Biochemist: The target is a bacterial DeoR family transcriptional regulator, possibly just one domain of it: MEKRKQLILYTIIKEHIKTGAPVGSGVLVDKYKLDISPATVRNEMAELENEGLITQPHTSAGRVPTEKAYSLFIFILQYFFKYPYLVFF

The starting binder is a nanobody: EVQLVESGGGVVQPGGSLRLSCVASRISSGLKEMAWYRQTPGNQRDWLATIFSTGRKFYADSVKGRFTVSRDNAKNTVYLQMNSLRPEDTALYYCRDIYTSYWGQGTLVTVSS

The predicted pose of the binder on its target:
């Protein structure tokens, strides 16, 4: 998985866990100030959805992480929250 | 509209146990992915656990091994079993459908000697 796509996925998971709500591309761009155009963020999110890692629960909703995403990354996120310097590598 | 009601909060001693319930009503297609959160005054809500419709469960490190989430699909209910409670577990506890934007009133848990 490309570094940029991985960052977007982790950010979606973190934001969704924090808020309990679907995550929009605007939140990713504005809140996290990613050096990525909004169009590119939406394209990367579409790829993550095609891979089964995020989904849109209804039309016009943002994205939520799938069970597959939780399985793969919540273990990693729990580990990295315990050792936060590892999240940035 | 889906309606979620938390209950089972109360006062308990450190090391004690408590079980919270979250009853969903007005659901059309069965109980969805559900999560538990808690909030202390002046802080953002903290995620505790998520349970998927498959029964698969995920926990925050702060509660892993002490808290267990479970579901009873026939009753449209999710539970949070809390064991080995500590004073820092004192909070207002919320359940949530991962698709909603609304928070209920929650159920208060106080862990105090």
């Amino acid at each position: 998985m490309e570094k940029r796509k991985q960052l977007i996925l982790y950010t979606i998971i973190k934001e969704h866990i924090k808020t309990g709500a679907p995550v929009g591309s605007g939140v990713l761009v504005d809140k996290y100030k990613l050096d990525i155009s909004p169009a590119t963020v939406r394209n990367e999110m579409a790829e993550l959805e095609n891979e089964g890692l995020i989904t849109q629960p209804h039309t016009s909703a943002g994205r939520v992480p799938t069970e597959k995403a939780y399985s793969l990354f919540i273990f990693i996120l729990q580990y990295f929250f315990k050792y936060p310097y590892l999240v940035f590598f | 509209e889906v309606q979620l009601v938390e209950s089972g909060g109360g006062v308990v001693q450190p090391g004690g146990s408590l079980r919270l319930s979250c009853v969903a009503s007005r659901i059309s297609s069965g109980l969805k992915e559900m999560a538990w959160y808690r909030q202390t005054p002046g802080n953002q809500r903290d995620w505790l656990a998520t349970i998927f419709s498959t029964g698969r469960k995920f926990y925050a490190d702060s509660v892993k091994g002490r808290f267990t989430v479970s579901r009873d699909n026939a009753k449209n209910t999710v539970y949070l079993q809390m064991n080995s409670l500590r004073p820092e577990d004192t909070a207002l506890y919320y359940c949530r459908d991962i698709y909603t934007s609304y928070w209920g009133q929650g159920t208060l848990v106080t862990v105090s000697s």

Where do they meet?

Structural biologist: Every structure and binding effect here is computed rather than measured. Numbering is sequential along each chain, with no antibody scheme. The binder's CDR2 faces the target helix bearing Glu67, Tyr70, Ser71 and Ile74. CDR3 reaches the target's Thr19 and its loop residues Gly20, Pro57 and Val64. From the binder's framework, Tyr37 and Trp47 meet target Ile17, and Asp61 meets target Gln78.

Biochemist: Does the Thr50Val/Phe52Leu/Tyr99Ala variant of the binder bind more tightly than the starting design?

Structural biologist: No, predicted binding is far weaker. Originally, binder Thr50 touches target Tyr70, binder Phe52 lies against target Thr66, Glu67 and Tyr70, and binder Tyr99 rests on target Pro57 and Val64. The variant cannot be placed reliably. Losing two aromatic rings may remove support from both CDR2 and CDR3.

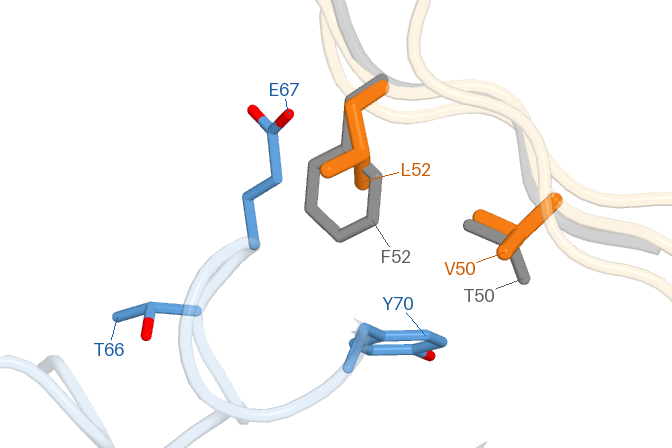
Binder Phe52Leu and Thr50Val, overlaid on the earlier pose near target Thr66, Glu67 and Tyr70, with old side chains gray, new ones orange and target residues blue. Only one of the repeated predictions is pictured each time, with dashes for its possible hydrogen bonds; the description keeps to bonds found in a majority of the models.

Biochemist: With Thr50Ala/Phe52Ile/Thr100Ile, is binding tightened or loosened?

Structural biologist: Greatly loosened, by the prediction, and no convincing pose emerges. Binder Thr100 only grazes target Gly20 and Ala21, so I suspect the mutations beside target Tyr70, where alanine offers less surface and branched isoleucine poorly imitates a flat ring.

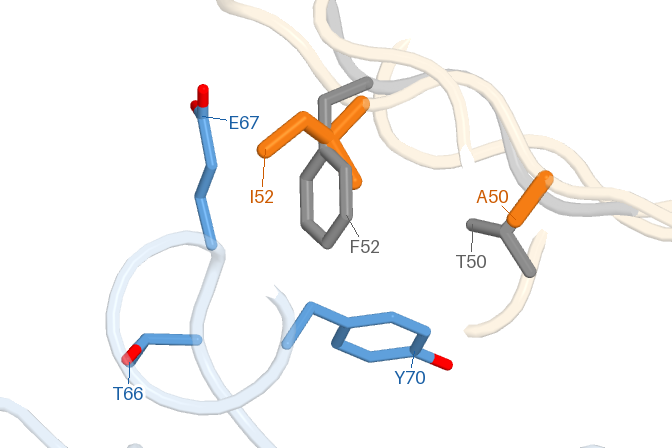
Binder Phe52Ile and Thr50Ala, overlaid on the earlier pose near target Thr66, Glu67 and Tyr70.

Biochemist: Quick check on Phe52Tyr/Arg56Gln/Tyr59Phe: gain, loss, or wash?

Structural biologist: A large predicted loss. Binder Arg56 lies along target Glu67 and hydrogen-bonds to target Ser71, while binder Tyr59 makes no consistent contact. Glutamine removes a positive charge beside an acid, and the added hydroxyl at 52 may be hard to accommodate. Without a dependable pose, both remain guesses.

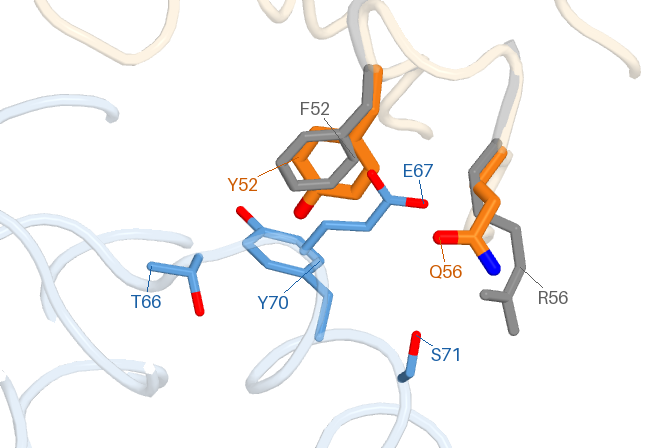
Binder Phe52Tyr and Arg56Gln, overlaid on the earlier pose near target Glu67, Tyr70 and Ser71.

Biochemist: Does Thr50Ile/Phe52Gly/Thr54Val bind more tightly than the start?

Structural biologist: No, computed binding is much weaker, with the placement unresolved. Binder Thr54 touches and hydrogen-bonds to target Glu67. Valine has a similar shape but no hydroxyl, and glycine deletes the ring at 52, so several losses could be adding up.

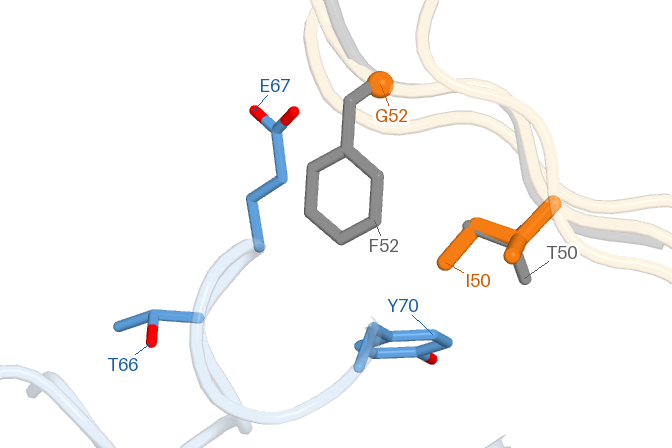
Binder Phe52Gly and Thr50Ile, overlaid on the earlier pose near target Thr66, Glu67 and Tyr70.

Biochemist: Does Thr54Ser/Arg56Lys/Arg96Lys tighten or loosen binding?

Structural biologist: It tightens it greatly in the prediction, making this the best design so far. Binder Ser54 keeps the hydrogen bond to target Glu67 without threonine's packing. Binder Lys56 stays against that glutamate but loses the bond to target Ser71. In CDR3, Arg96 bonds to the backbone of target Thr19 and Gly20, whereas Lys96 holds only the glycine. Elsewhere, binder Asp61 gains a hydrogen bond to target Gln78, and binder Ile98 settles against target His16. Smaller side chains of similar chemistry may let the whole face seat better, though no single mutation can be credited.

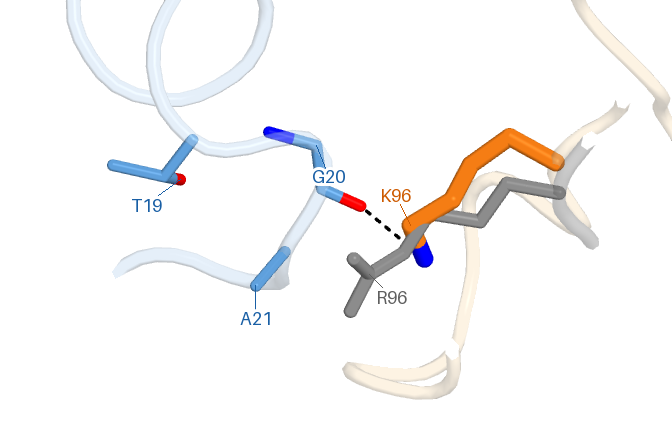
Binder Arg96Lys with target Thr19, Gly20 and Ala21.

Biochemist: Carrying those three forward, is Phe52Asn/Ser54Lys/Thr100Leu a gain, loss, or wash?

Structural biologist: A heavy computed loss, leaving no trustworthy pose. Small, polar asparagine probably cannot replace the ring against target Tyr70. Lysine's charge suits target Glu67, but its length may not fit where serine makes a hydrogen bond.

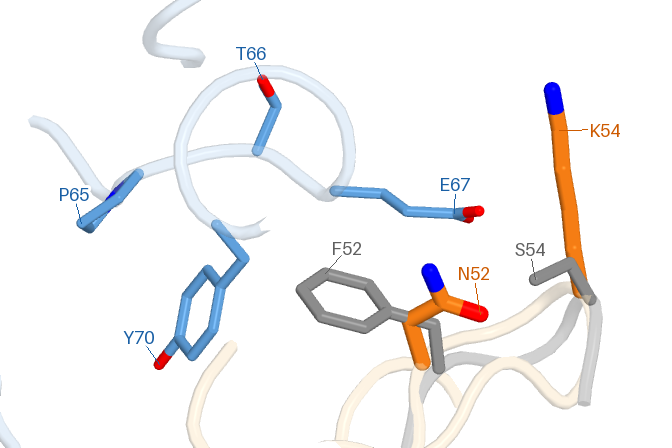
Binder Phe52Asn and Ser54Lys, overlaid on the earlier pose near target Thr66, Glu67 and Tyr70.

Biochemist: Does Ser54Arg/Lys56Arg/Tyr99Trp bind more tightly than the best design so far?

Structural biologist: No, it is expected to bind far more weakly. All three side chains grow, two beside target Glu67 and one against target Pro57 and Val64. The new contacts are uncertain, but crowding may outweigh the extra positive charge.

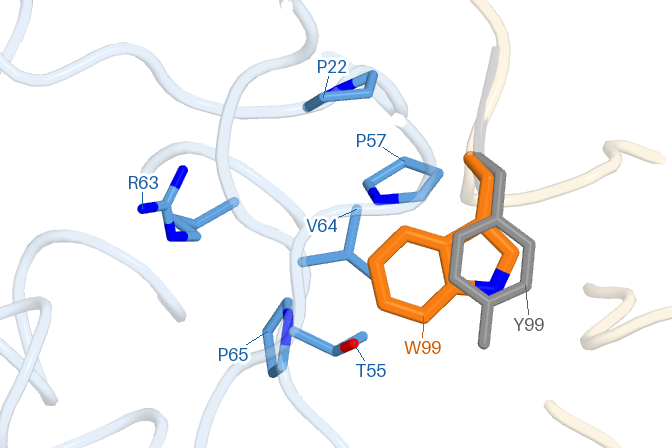
Binder Tyr99Trp, overlaid on the earlier pose near target Pro22, Pro57 and Val64.

Biochemist: With Lys56Arg/Ile98Phe/Tyr99Lys, is binding tightened or loosened?

Structural biologist: Loosened, as modelled. Binder Phe98 takes over target Pro57 and Val64 from Tyr99, giving up isoleucine's contacts with target His16, while binder Lys99 merely brushes target Pro22. Binder Asp61 no longer rests against target Gln78. Hydrogen bonds do appear, from binder Arg56 to target Ser71 and from binder Glu33 to target His16 and Tyr70, but they apparently cannot offset the rearranged CDR3.

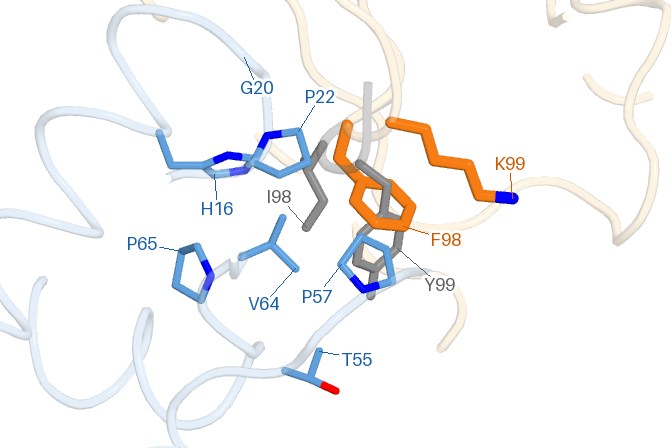
Binder Ile98Phe and Tyr99Lys with target His16, Pro22, Pro57 and Val64.

Biochemist: Lys96Ser/Tyr99Phe/Thr100Asn: gain, loss, or wash?

Structural biologist: A large loss in predicted binding, with no settled placement. Serine is probably too short to reach the backbone of target Gly20 as lysine does. Phenylalanine keeps the ring at binder position 99, but this trial cannot tell us whether the missing hydroxyl matters.

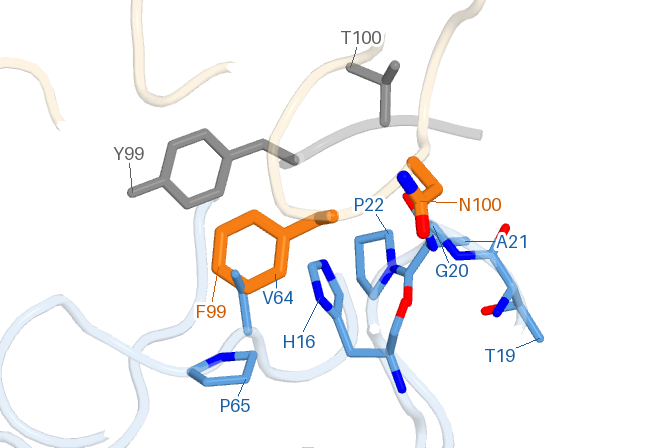
Binder Tyr99Phe and Thr100Asn, overlaid on the earlier pose near target Gly20, Pro22 and Val64.

Biochemist: Does Phe52Lys/Phe58Tyr/Ser101Tyr bind more tightly?

Structural biologist: No, modelled binding is far weaker. Binder Phe58 lies across target Tyr70, Ser71 and Ile74, while binder Ser101 skims target Ala21 and Pro22. Both CDR2 phenylalanines give way to more polar residues, which may be costly to bury, though there is no credible pose to check.

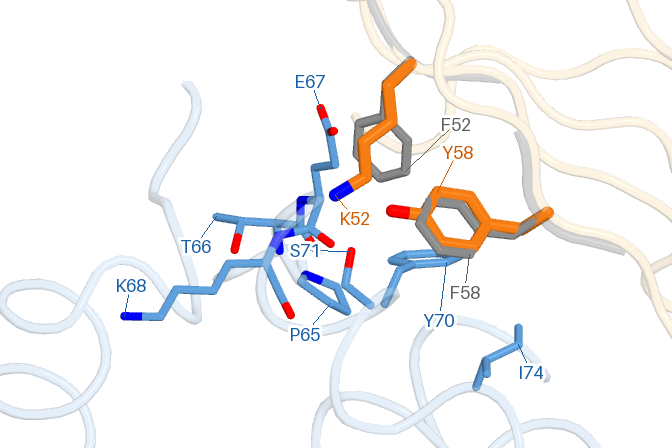
Binder Phe58Tyr and Phe52Lys, overlaid on the earlier pose near target Glu67, Tyr70, Ser71 and Ile74.

Biochemist: Is binding tightened or loosened by Ser54Gly/Asp97Asn/Ser101Gly?

Structural biologist: Loosened, according to the prediction. Neither glycine keeps a regular contact, so the hydrogen bond from position 54 to target Glu67 goes. Binder Asn97, like the aspartate, only grazes target Gly20. Binder Phe58 also leaves target Ile74, and binder Asp61 leaves target Gln78. New contacts from binder Glu33 to target His16 and binder Ile98 to target Pro57 seem insufficient compensation. The serine at 54 may help hold CDR2 against the helix.

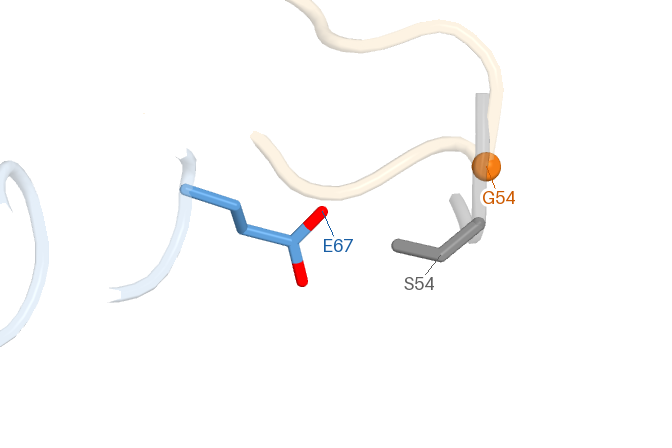
Binder Ser54Gly with target Glu67.

Biochemist: Gain, loss, or wash for Phe58Leu/Tyr99Ile/Thr100Tyr?

Structural biologist: A steep predicted loss, and the pose becomes unreliable. The rings facing target Ile74 and Val64 both become aliphatic, which suggests hydrophobicity alone is not enough. A bulky tyrosine at the lightly contacting position 100 could also interfere.

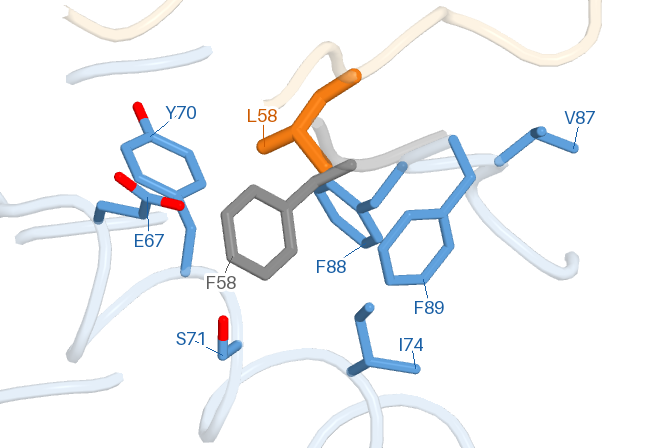
Binder Phe58Leu with target Tyr70, Ser71 and Ile74.

Biochemist: Does Phe52Trp/Lys56Tyr/Lys96Ile bind more tightly?

Structural biologist: No, computed binding falls sharply, without a clear docking position. Tryptophan may be too large beside target Tyr70. Tyrosine removes the charge next to target Glu67, and isoleucine's side chain cannot hydrogen-bond to target Gly20.

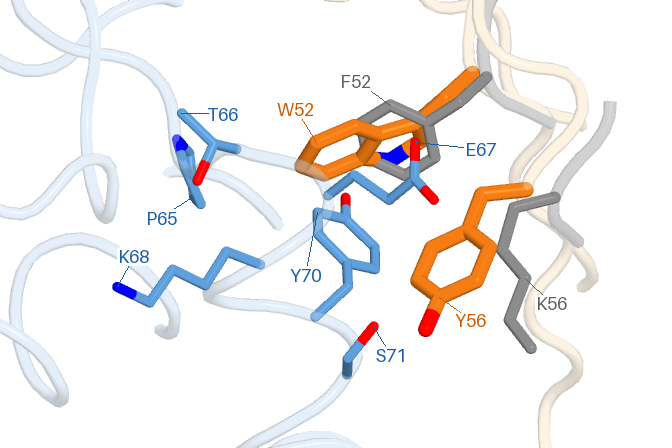
Binder Phe52Trp and Lys56Tyr, overlaid on the earlier pose near target Glu67, Tyr70 and Ser71.

Biochemist: With Glu33Met/Lys57Thr/Ile98Val, is binding tightened or loosened?

Structural biologist: Seemingly neither, in the prediction. In CDR1, Glu33 has no lasting contact, whereas Met33 nestles against target His16 and Tyr70. Binder Tyr37 also gains packing with target Ile17. Binder Val98 touches target His16 and Gly20, but loses isoleucine's backbone bond to that histidine and its contact with target Val64. Binder position 57 stays unengaged. Gains and losses may cancel, and these mutations are not kept.

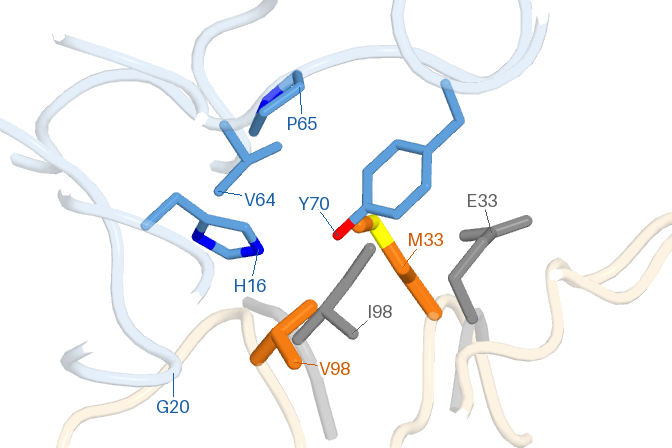
Binder Ile98Val and Glu33Met with target His16, Gly20, Val64 and Tyr70.

Biochemist: Quick check on Glu33Met/Ile98Gly/Thr100Lys: gain, loss, or wash?

Structural biologist: A predicted gain, and this becomes the best design so far. Binder Met33 again meets target His16 and Tyr70. Binder Gly98 sheds isoleucine's packing but retains the backbone hydrogen bond to target His16. Binder Lys100, like threonine, only skirts target Gly20, Ala21 and Pro22, and binder Asp61 loses its hydrogen bond to target Gln78. The benefit may come from adding methionine's packing while preserving the backbone bond, but the trial isolates neither.

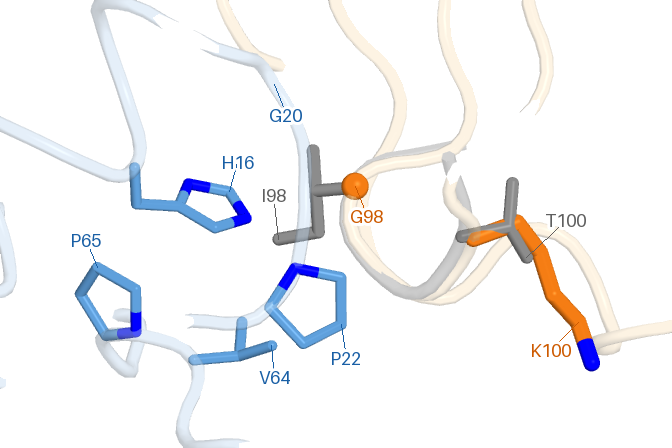
Binder Ile98Gly and Thr100Lys with target His16, Gly20, Pro22 and Val64.

Biochemist: Built on that design, does Thr50Ala/Lys56Phe/Tyr99Leu bind more tightly?

Structural biologist: No, predicted binding is weaker, and the binder sits differently. Its position 50 trades target Tyr70 for a faint touch on target Ile17. Position 56 moves from target Glu67 to target Leu77 and Gln78, and position 99 from target Pro57 and Val64 to target Thr66, Glu67 and Tyr70. The replaced residues may together help set the orientation.

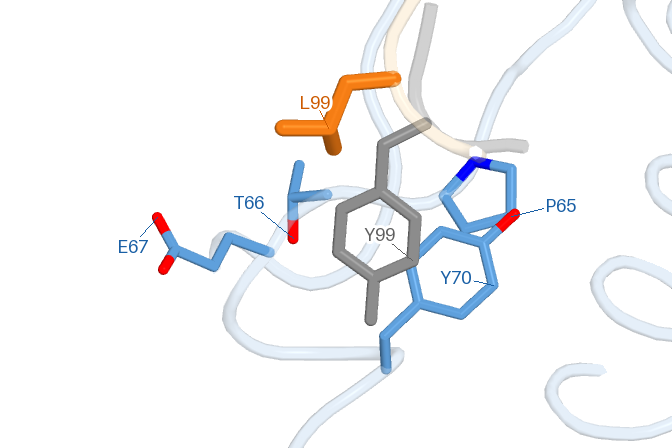
Binder Tyr99Leu near target Thr66, Glu67 and Tyr70, with the old binder overlaid on the new pose.

Biochemist: Does Phe58Asn/Lys96Arg/Gly98Leu tighten or loosen binding?

Structural biologist: It is predicted to loosen it greatly, leaving no firm pose. Asparagine probably cannot cover target Tyr70, Ser71 and Ile74 as the ring does. The starting binder docks with Arg96 and a bulky residue at 98, so I suspect position 58 most, although the others may contribute.

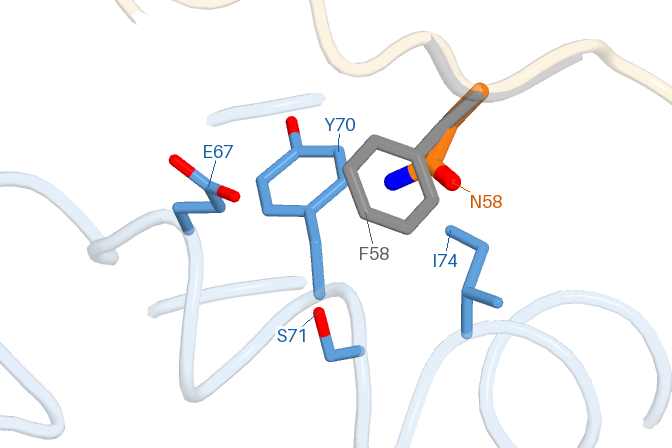
Binder Phe58Asn, overlaid on the earlier pose near target Tyr70, Ser71 and Ile74.

Biochemist: Which design comes out best overall?

Structural biologist: The one carrying Glu33Met/Thr54Ser/Arg56Lys/Arg96Lys/Ile98Gly/Thr100Lys, with a confidently modelled interface and far better predicted binding than the start: EVQLVESGGGVVQPGGSLRLSCVASRISSGLKMMAWYRQTPGNQRDWLATIFSSGKKFYADSVKGRFTVSRDNAKNTVYLQMNSLRPEDTALYYCKDGYKSYWGQGTLVTVSS

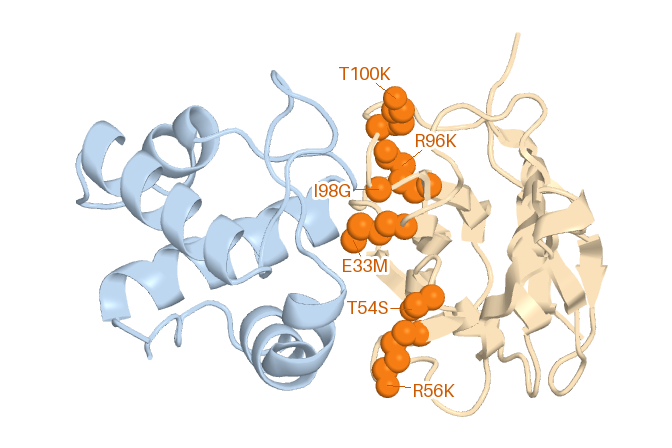
The whole final complex, with the target pale blue, the binder pale orange and side chains that differ from the start as orange spheres.

Biochemist: So what does this target want from a binder?

Structural biologist: The predictions favor three aromatic supports: binder Phe52 and Phe58 around target Tyr70, and binder Tyr99 against target Pro57 and Val64. Every variant replacing one fares worse, even with another ring, although always alongside other mutations. Variants replacing binder Thr50 also fare worse, with the same caveat.

Facing target Glu67, they favor a small hydrogen-bonding serine at binder position 54 and lysine at 56, with another lysine at 96 reaching the backbone of target Gly20. Around target His16, the favored combination is a flexible, nonpolar methionine at binder position 33 and a glycine at 98 that bonds through its backbone. Binder Tyr37 and Trp47 meet target Ile17, while binder Asp61 and the backbone of Tyr59 meet target Gln78, though the three framework positions are untested.

The predictions argue against losing the rings, crowding position 54 or stripping its hydroxyl, and removing the positive charges at 56 and 96.